Researcher: A phenylalanine stands out on a loop of our target, a bacterial HEPN domain-containing protein. We start from a 64-residue minibinder.

The target sequence is: MNDVRPERAWFEKADQDLEMARRALGPEKPLPGMACYHAQQCAEKYLKGYLIAQSISFRFVHDLVYLTQLCTTQESVFEKLMSAAEILGEYGVTMRYPMEDLEEPDIEAAREAIELAEQVVALVRRVS

The starting binder is: QITEDDYDEPGQRLYTYYFRGQKEKEIEYLKTFSAEDLEFMIEHFQEDFDPEILALIEEVLAAA

A model of the two together, with the target as the first chain:
Amino acid sequence: MNDVRPERAWFEKADQDLEMARRALGPEKPLPGMACYHAQQCAEKYLKGYLIAQSISFRFVHDLVYLTQLCTTQESVFEKLMSAAEILGEYGVTMRYPMEDLEEPDIEAAREAIELAEQVVALVRRVS
Amino acid sequence: QITEDDYDEPGQRLYTYYFRGQKEKEIEYLKTFSAEDLEFMIEHFQEDFDPEILALIEEVLAAA
């Protein structure tokens, strides 16, 4: 098998999610919920891509805290992302399965989600 | 027999093919699993897998 870098496919799709998040917050008719969702998807794919690159088994779930904890076992610097994982983790559930009693994110929440996703991307790129 | 400890490898490989647009490899890979294993994947990961992936697993299962 000549498949040398499978994590690249994951990073490429994650980069598309980040671009979609940024476009969802465009100047006309912003969609903050979609921006948060794609920011969460970006972070998830980058964390999974890192684990794939390290040949580390992980449960195939959307739990960013769990994924970040696994990454921390390989690089302690990932501990800095635990707060980001907790915040972004809320958006996967909210946007995939909307809850009747939950308020939608506003533009400020979406900007934060994008910034947090960018922190995940930057860290994974730095240690990979 | 797939267990929760084993499912990460099928998910990783399947999604790598999916992200690369390699649908024939997705199907070939899924055909290596028993019907029982395919049912396990559907039952335990329906909230985690994209609908397109679940539909493909169901298609392979129905043809088995």
């Amino acid at each position: 098998m000549n498949d040398v870098r499978p994590e690249r496919a994951w990073f490429e799709k994650a980069d598309q999610d980040l671009e979609m998040a940024r476009r969802a917050l465009g100047p006309e008719k912003p969609l903050p919920g979609m921006a948060c969702y794609h920011a969460q998807q970006c972070a998830e794919k980058y964390l999974k891509g890192y684990l794939i690159a390290q040949s580390i088994s992980f449960r195939f779930v959307h739990d960013l805290v769990y994924l970040t904890q696994l990454c921390t076992t390989q690089e302690s610097v990932f501990e800095k992302l635990m707060s980001a994982a907790e915040i972004l983790g809320e958006y996967g559930v909210t946007m995939r399965y909307p809850m009747e009693d939950l308020e939608e994110p506003d533009i400020e929440a979406a900007r934060e989600a994008i910034e947090l996703a960018e922190q995940v991307v930057a860290l994974v790129r730095r240690v990979s | 027999q797939i267990t929760e400890d084993d499912y990460d490898e099928p998910g990783q490989r399947l999604y790598t093919y999916y992200f690369r647009g390699q649908k024939e490899k997705e199907i070939e890979y899924l055909k290596t699993f028993s019907a029982e294993d395919l049912e396990f994947m559907i039952e335990h990961f329906q909230e985690d897998f994209d609908p397109e992936i679940l539909a493909l697993i169901e298609e392979v299962l129905a043809a088995a």

How do they meet?

Modeller: The structures and binding effects we discuss are all predictions, not measurements. That phenylalanine, target Phe60, lies against binder Tyr15 and Phe49. Along the binder's first helix, Asp8 and Gln12 rest on target Phe58, while Tyr15, Thr16 and Phe19 meet target Trp10. Binder Glu4 and Arg20 form salt bridges with target Arg59 and Asp3, respectively. Each candidate is compared with the parent sequence, meaning the best design so far.

Researcher: What does Tyr17Asn do in the binder's first helix?

Modeller: It is predicted to diminish binding. Tyr17 only grazes target Met1, yet with asparagine the binder has no reliable placement. So faint a contact does not explain the result, though the ring may support the binder's own fold.

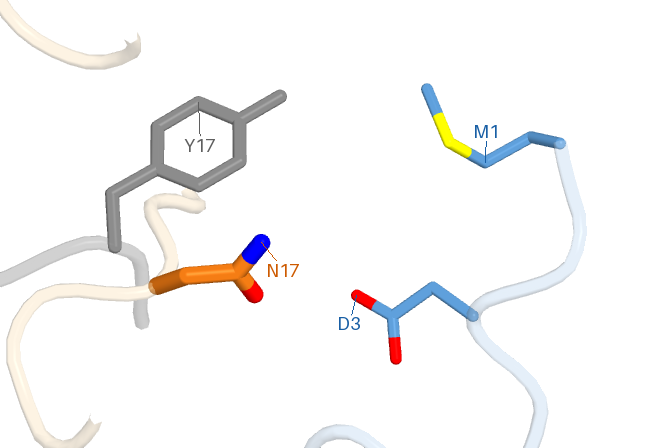
Tyr17Asn overlaid on the parent's pose near target Met1 and Asp3, with the old side chain gray, the new one orange and target residues blue. Each close-up shows one of several predicted models, with close polar atoms joined by dashes; only those that persist from model to model count as bonds in the text.

Researcher: And Tyr15Val, on the same helix?

Modeller: That candidate ranks worse. Tyrosine lies against target Trp10 and Phe60, whereas valine leaves the docking uncertain. A short, branched, nonpolar side chain may be a poor stand-in between those rings.

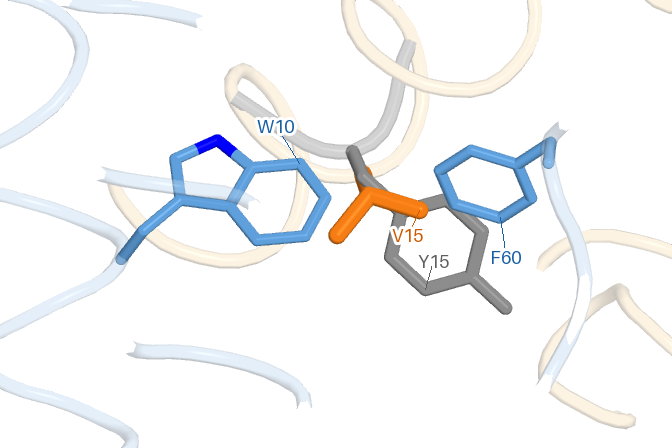
Tyr15Val overlaid on the parent's pose, with target Trp10 and Phe60.

Researcher: How does Tyr15Gln compare?

Modeller: Predicted affinity is about unchanged, so the parent sequence stays. Glutamine still reaches target Trp10 and Phe60, suggesting that a ring is not essential here. Binder Gln12 gains a hydrogen bond to the target's Phe58 backbone and binder Asp48 meets Phe60, while binder Thr16 leaves target Pro6.

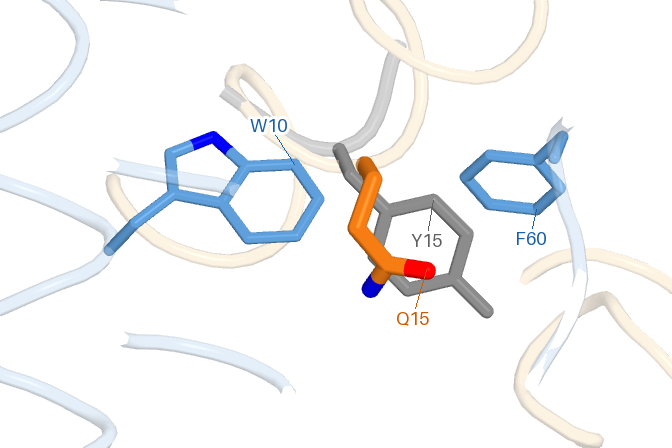
Tyr15Gln beside target Trp10 and Phe60.

Researcher: Further along the helix, what about Arg20Val?

Modeller: It is predicted to bind more weakly. Arginine pairs with target Asp3, and no dependable binding arrangement emerges with valine. A nonpolar side chain that helices tend to disfavor may suit this charged spot poorly, but the replacement does not tell us whether the salt bridge itself matters.

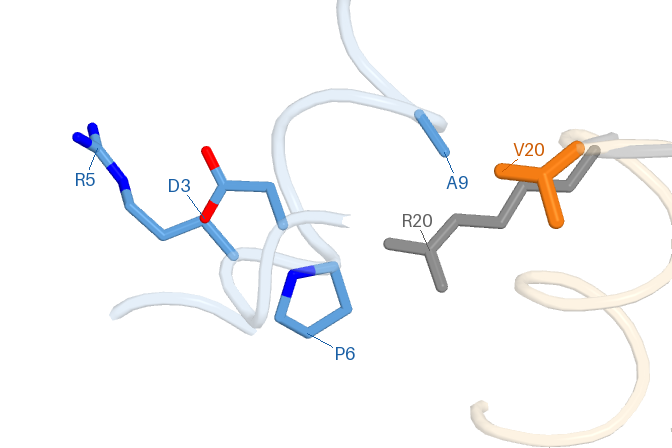
Arg20Val with target Asp3, Arg5, Pro6 and Ala9.

Researcher: What happens with Tyr15Phe?

Modeller: Predicted affinity decreases. Only the hydroxyl is removed, yet the tyrosine's fit against target Trp10 and Phe60 gives way to an uncertain pose. Since glutamine is tolerated, a polar tip may matter more than the ring, although no specific hydrogen bond accounts for that.

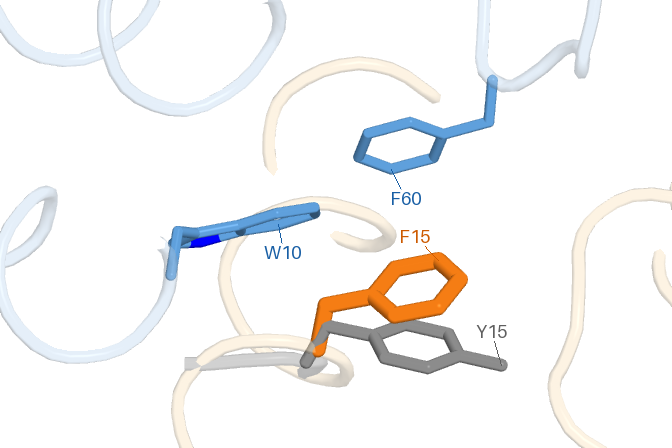
Tyr15Phe beside target Trp10 and Phe60.

Researcher: How does Asp50Trp fare, in a binder loop?

Modeller: It ranks worse. Asp50 has no consistent partner on the target, and the tryptophan version cannot be placed with confidence, so the contacts offer no explanation. Possibly a bulky ring disturbs the loop, or an acid better suits the nearby target Lys45 and Arg96.

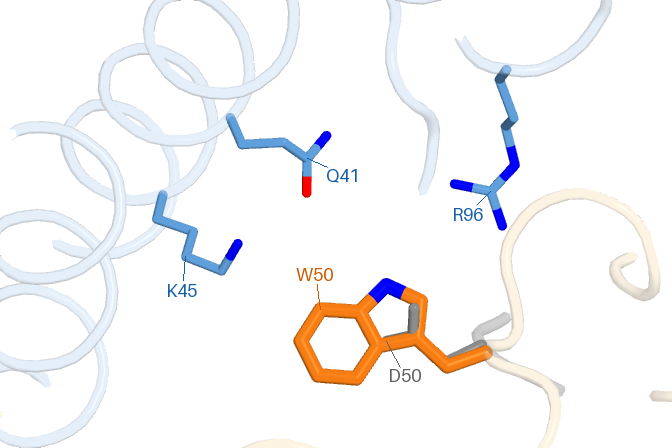
Asp50Trp overlaid on the parent's pose, with target Gln41, Lys45 and Arg96.

Researcher: Back on the first helix, what does Phe19Leu do?

Modeller: The replacement is predicted to diminish binding. Phe19 nestles among target Ala9, Trp10, Lys13 and Lys45, and with leucine the complex is poorly defined. Lysine stems are hydrocarbon and can line a pocket, and this one may fit a flat phenyl ring better than leucine's branched end.

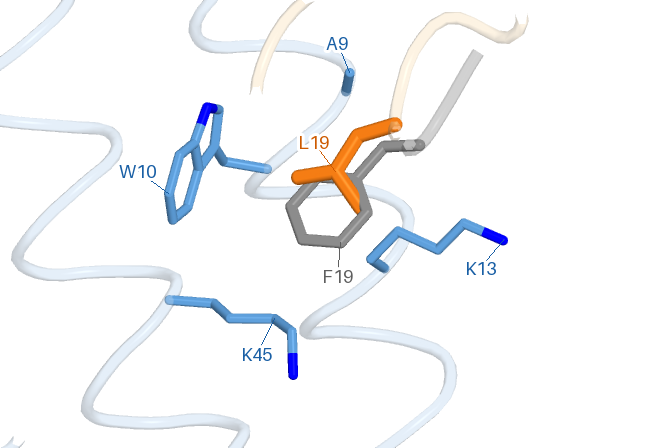
Phe19Leu among target Ala9, Trp10, Lys13 and Lys45.

Researcher: And Arg20Ser?

Modeller: It ranks about level with the parent sequence, which is retained. Serine gives up the salt bridge to target Asp3 and just brushes target Ala9. Binder Glu4 also loses its pairing with target Arg59, while binder Gln12 gains a hydrogen bond to the target's Phe58 backbone. The Asp3 bridge therefore looks dispensable, and valine's trouble may lie in its shape or lack of polarity.

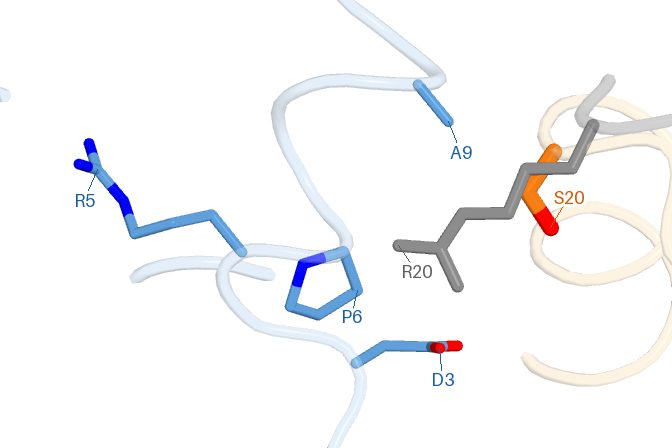
Arg20Ser with target Asp3, Arg5, Pro6 and Ala9.

Researcher: What about Asp8Pro, early in that helix?

Modeller: Predicted binding hardly changes, and the replacement is not carried forward. Aspartate leans on target Phe58, whereas proline makes no lasting contact. That packing seems to contribute little in this parent sequence, and proline is often tolerated near the start of a helix.

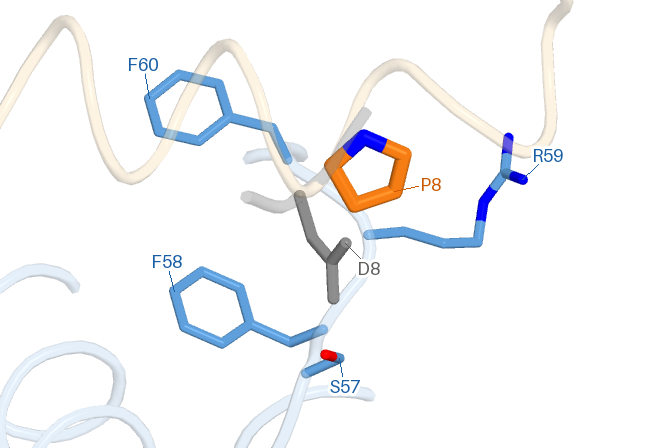
Asp8Pro beside target Ser57, Phe58, Arg59 and Phe60.

Researcher: How does Tyr15Leu do?

Modeller: It is predicted to bind more weakly. In place of tyrosine's contacts with target Trp10 and Phe60, there is no trustworthy pose. Valine, phenylalanine and leucine all lack the polar end that tyrosine and glutamine share, so I infer that hydrophobic bulk alone does not satisfy this position.

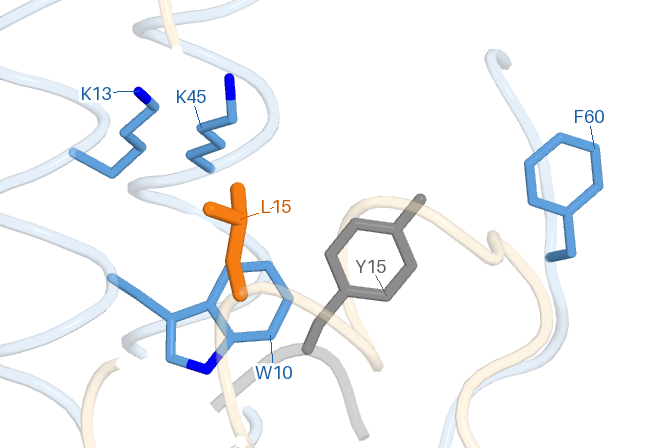
Tyr15Leu with target Trp10, Lys13, Lys45 and Phe60.

Researcher: What does Asp48Gln do in the binder loop?

Modeller: Predicted affinity increases, and this candidate becomes the parent sequence. Asp48 hydrogen-bonds through its backbone to target His62, while glutamine only skims target Phe60, Val61 and His62. Elsewhere, binder Gln12 gains packing on Phe60 and a hydrogen bond to the Phe58 backbone, and binder Arg20 meets target Pro6. Binder Glu4 loses its salt bridge to target Arg59. Glutamine's own light contacts hardly explain the gain, but a neutral side chain here may let the helix seat better.

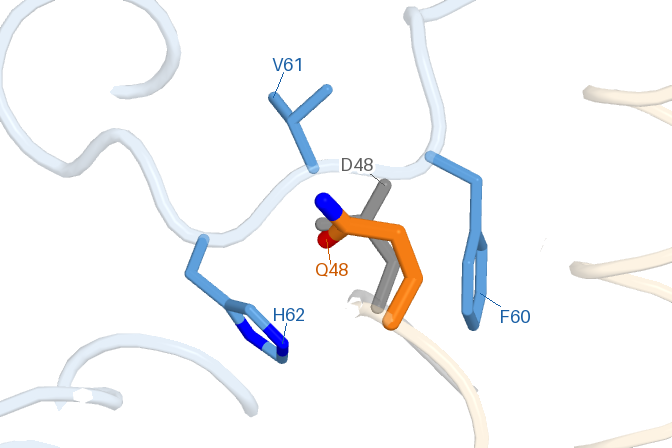
Asp48Gln beside target Phe60, Val61 and His62.

Researcher: With that in place, what about Gln12Val in the first helix?

Modeller: It is predicted to boost binding, so it is carried forward too. Glutamine hydrogen-bonds to the target's Phe58 backbone and rests on Phe58 and Phe60. Valine gives up that bond, keeps both rings and adds target Ile52, which suggests that this hydrophobic patch prefers a compact nonpolar partner. Binder Gln48 gains packing on target Val61 and a hydrogen bond to the His62 backbone. Meanwhile binder Asp8 lets go of target Arg59 and the Phe60 backbone, and binder Arg20 leaves target Pro6.

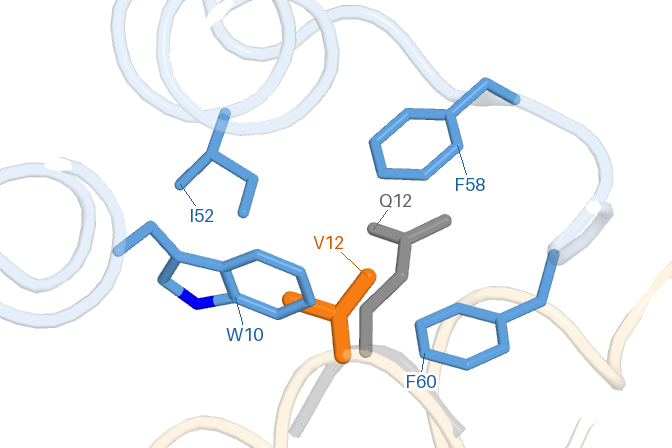
Gln12Val with target Trp10, Ile52, Phe58 and Phe60.

Researcher: And Gly11Ala, right next door?

Modeller: This candidate ranks far better and takes over as the parent sequence. Glycine scarcely reaches target Phe60, but alanine's methyl group sits against the ring. Binder Asp8 regains its contact with target Arg59 and its hydrogen bond to the Phe60 backbone, and binder Arg20 bonds to the backbone of target Val4. The methyl probably fills a small gap, and since alanine favors helices much more than glycine does, it may also steady the whole binding face.

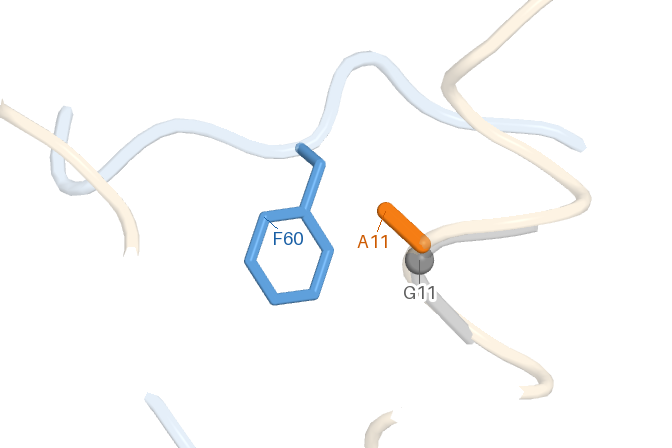
Gly11Ala beside target Phe60.

Researcher: What does Tyr7Phe do, a turn earlier?

Modeller: It is predicted to bind more tightly and joins the parent sequence. Neither ring has a persistent target contact, so the effect is presumably indirect and its cause is unclear. Binder Asp8, Arg20 and Gln48 gain packing on target Phe58, Ala9 and Phe60, respectively. Binder Phe45 leaves Phe60, and Gln48 loses its hydrogen bond to the target's His62 backbone.

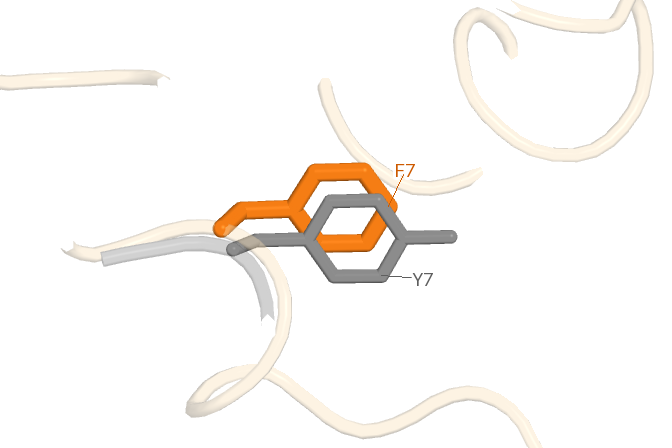
Tyr7Phe, with no target residue close enough to be drawn.

Researcher: How does Val12Ala compare?

Modeller: Predicted affinity decreases sharply. Valine spans target Ile52, Phe58 and Phe60, whereas alanine reaches only Phe60 and probably leaves the patch underfilled. Binder Glu9, Glu47 and Gln48 lose their contacts with target Ser57, His62 and Phe60, respectively. Binder His44 gains a hydrogen bond to the Phe60 backbone, and binder Phe49 engages target Arg96 and Tyr97, but these apparently do not compensate. Valine stays.

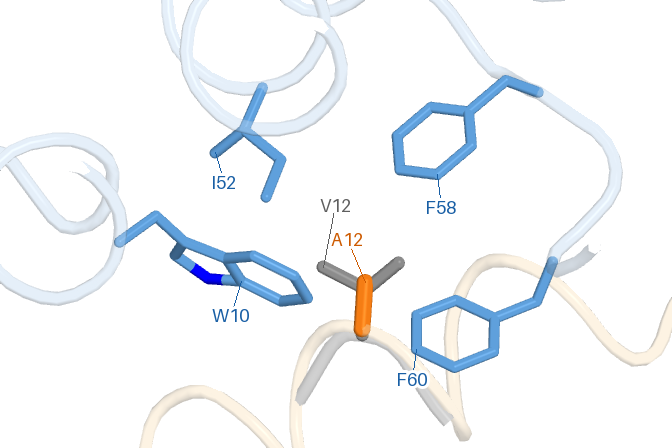
Val12Ala with target Trp10, Ile52, Phe58 and Phe60.

Researcher: And Phe19Trp?

Modeller: It ranks worse, so phenylalanine remains. Tryptophan touches the same target residues, Ala9, Trp10, Lys13 and Lys45. Binder Phe45 and Gln48 gain packing on target Phe60 and Val61, while binder Glu47 loses its backbone hydrogen bond to target His62. The contacts give no clear cause, but taken with leucine, the result suggests a pocket suited to phenylalanine's size and shape.

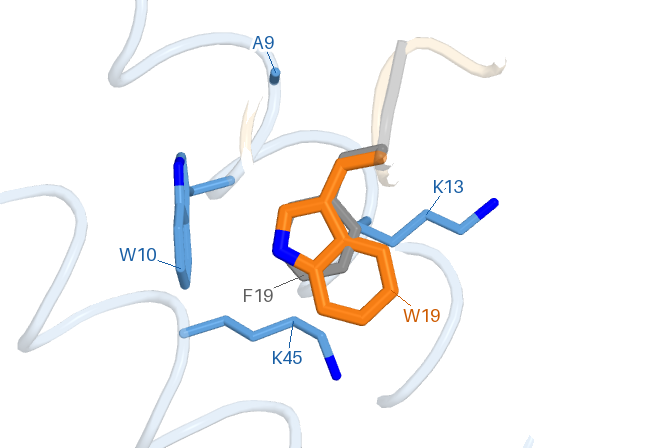
Phe19Trp among target Ala9, Trp10, Lys13 and Lys45.

Researcher: Which design comes out best overall?

Modeller: The one carrying Tyr7Phe+Gly11Ala+Gln12Val+Asp48Gln. It ranks far better than the start, and its interface is predicted with confidence.

Its sequence is: QITEDDFDEPAVRLYTYYFRGQKEKEIEYLKTFSAEDLEFMIEHFQEQFDPEILALIEEVLAAA

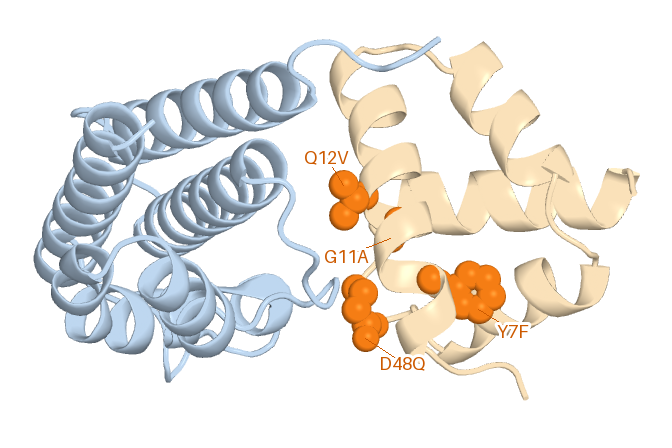
The whole final complex, with the target pale blue, the binder pale orange and the side chains that differ from the start as orange spheres.

Researcher: So what does this target want from a binder?

Modeller: The predictions favor a helix with closely fitted side chains against two neighboring patches. At target Ile52, Phe58 and Phe60, they prefer alanine to glycine at binder position 11, and valine to glutamine or alanine at 12. Around target Trp10, they favor phenylalanine at binder position 19 and a long side chain with a polar end at 15, either tyrosine or glutamine. Binder Thr16 also hydrogen-bonds to Trp10, though no candidate varies it.

The binder loop flanks target Phe60 with Gln48 and Phe49, and glutamine is preferred to aspartate at 48. Polar contacts complete the modelled interface: binder Asp8 with the target's Phe60 backbone, Glu9 with Ser57, Arg20 with Asp3, Glu47 and Gln48 with His62, and Asp50 with Arg96. Not all need be essential, since serine can replace Arg20 in the starting design. Away from the main contacts, phenylalanine is favored over tyrosine at binder position 7.

The predictions argue against purely nonpolar side chains at binder position 15, too little bulk at 12, leucine or tryptophan at 19, valine at 20, asparagine at 17 and tryptophan at 50.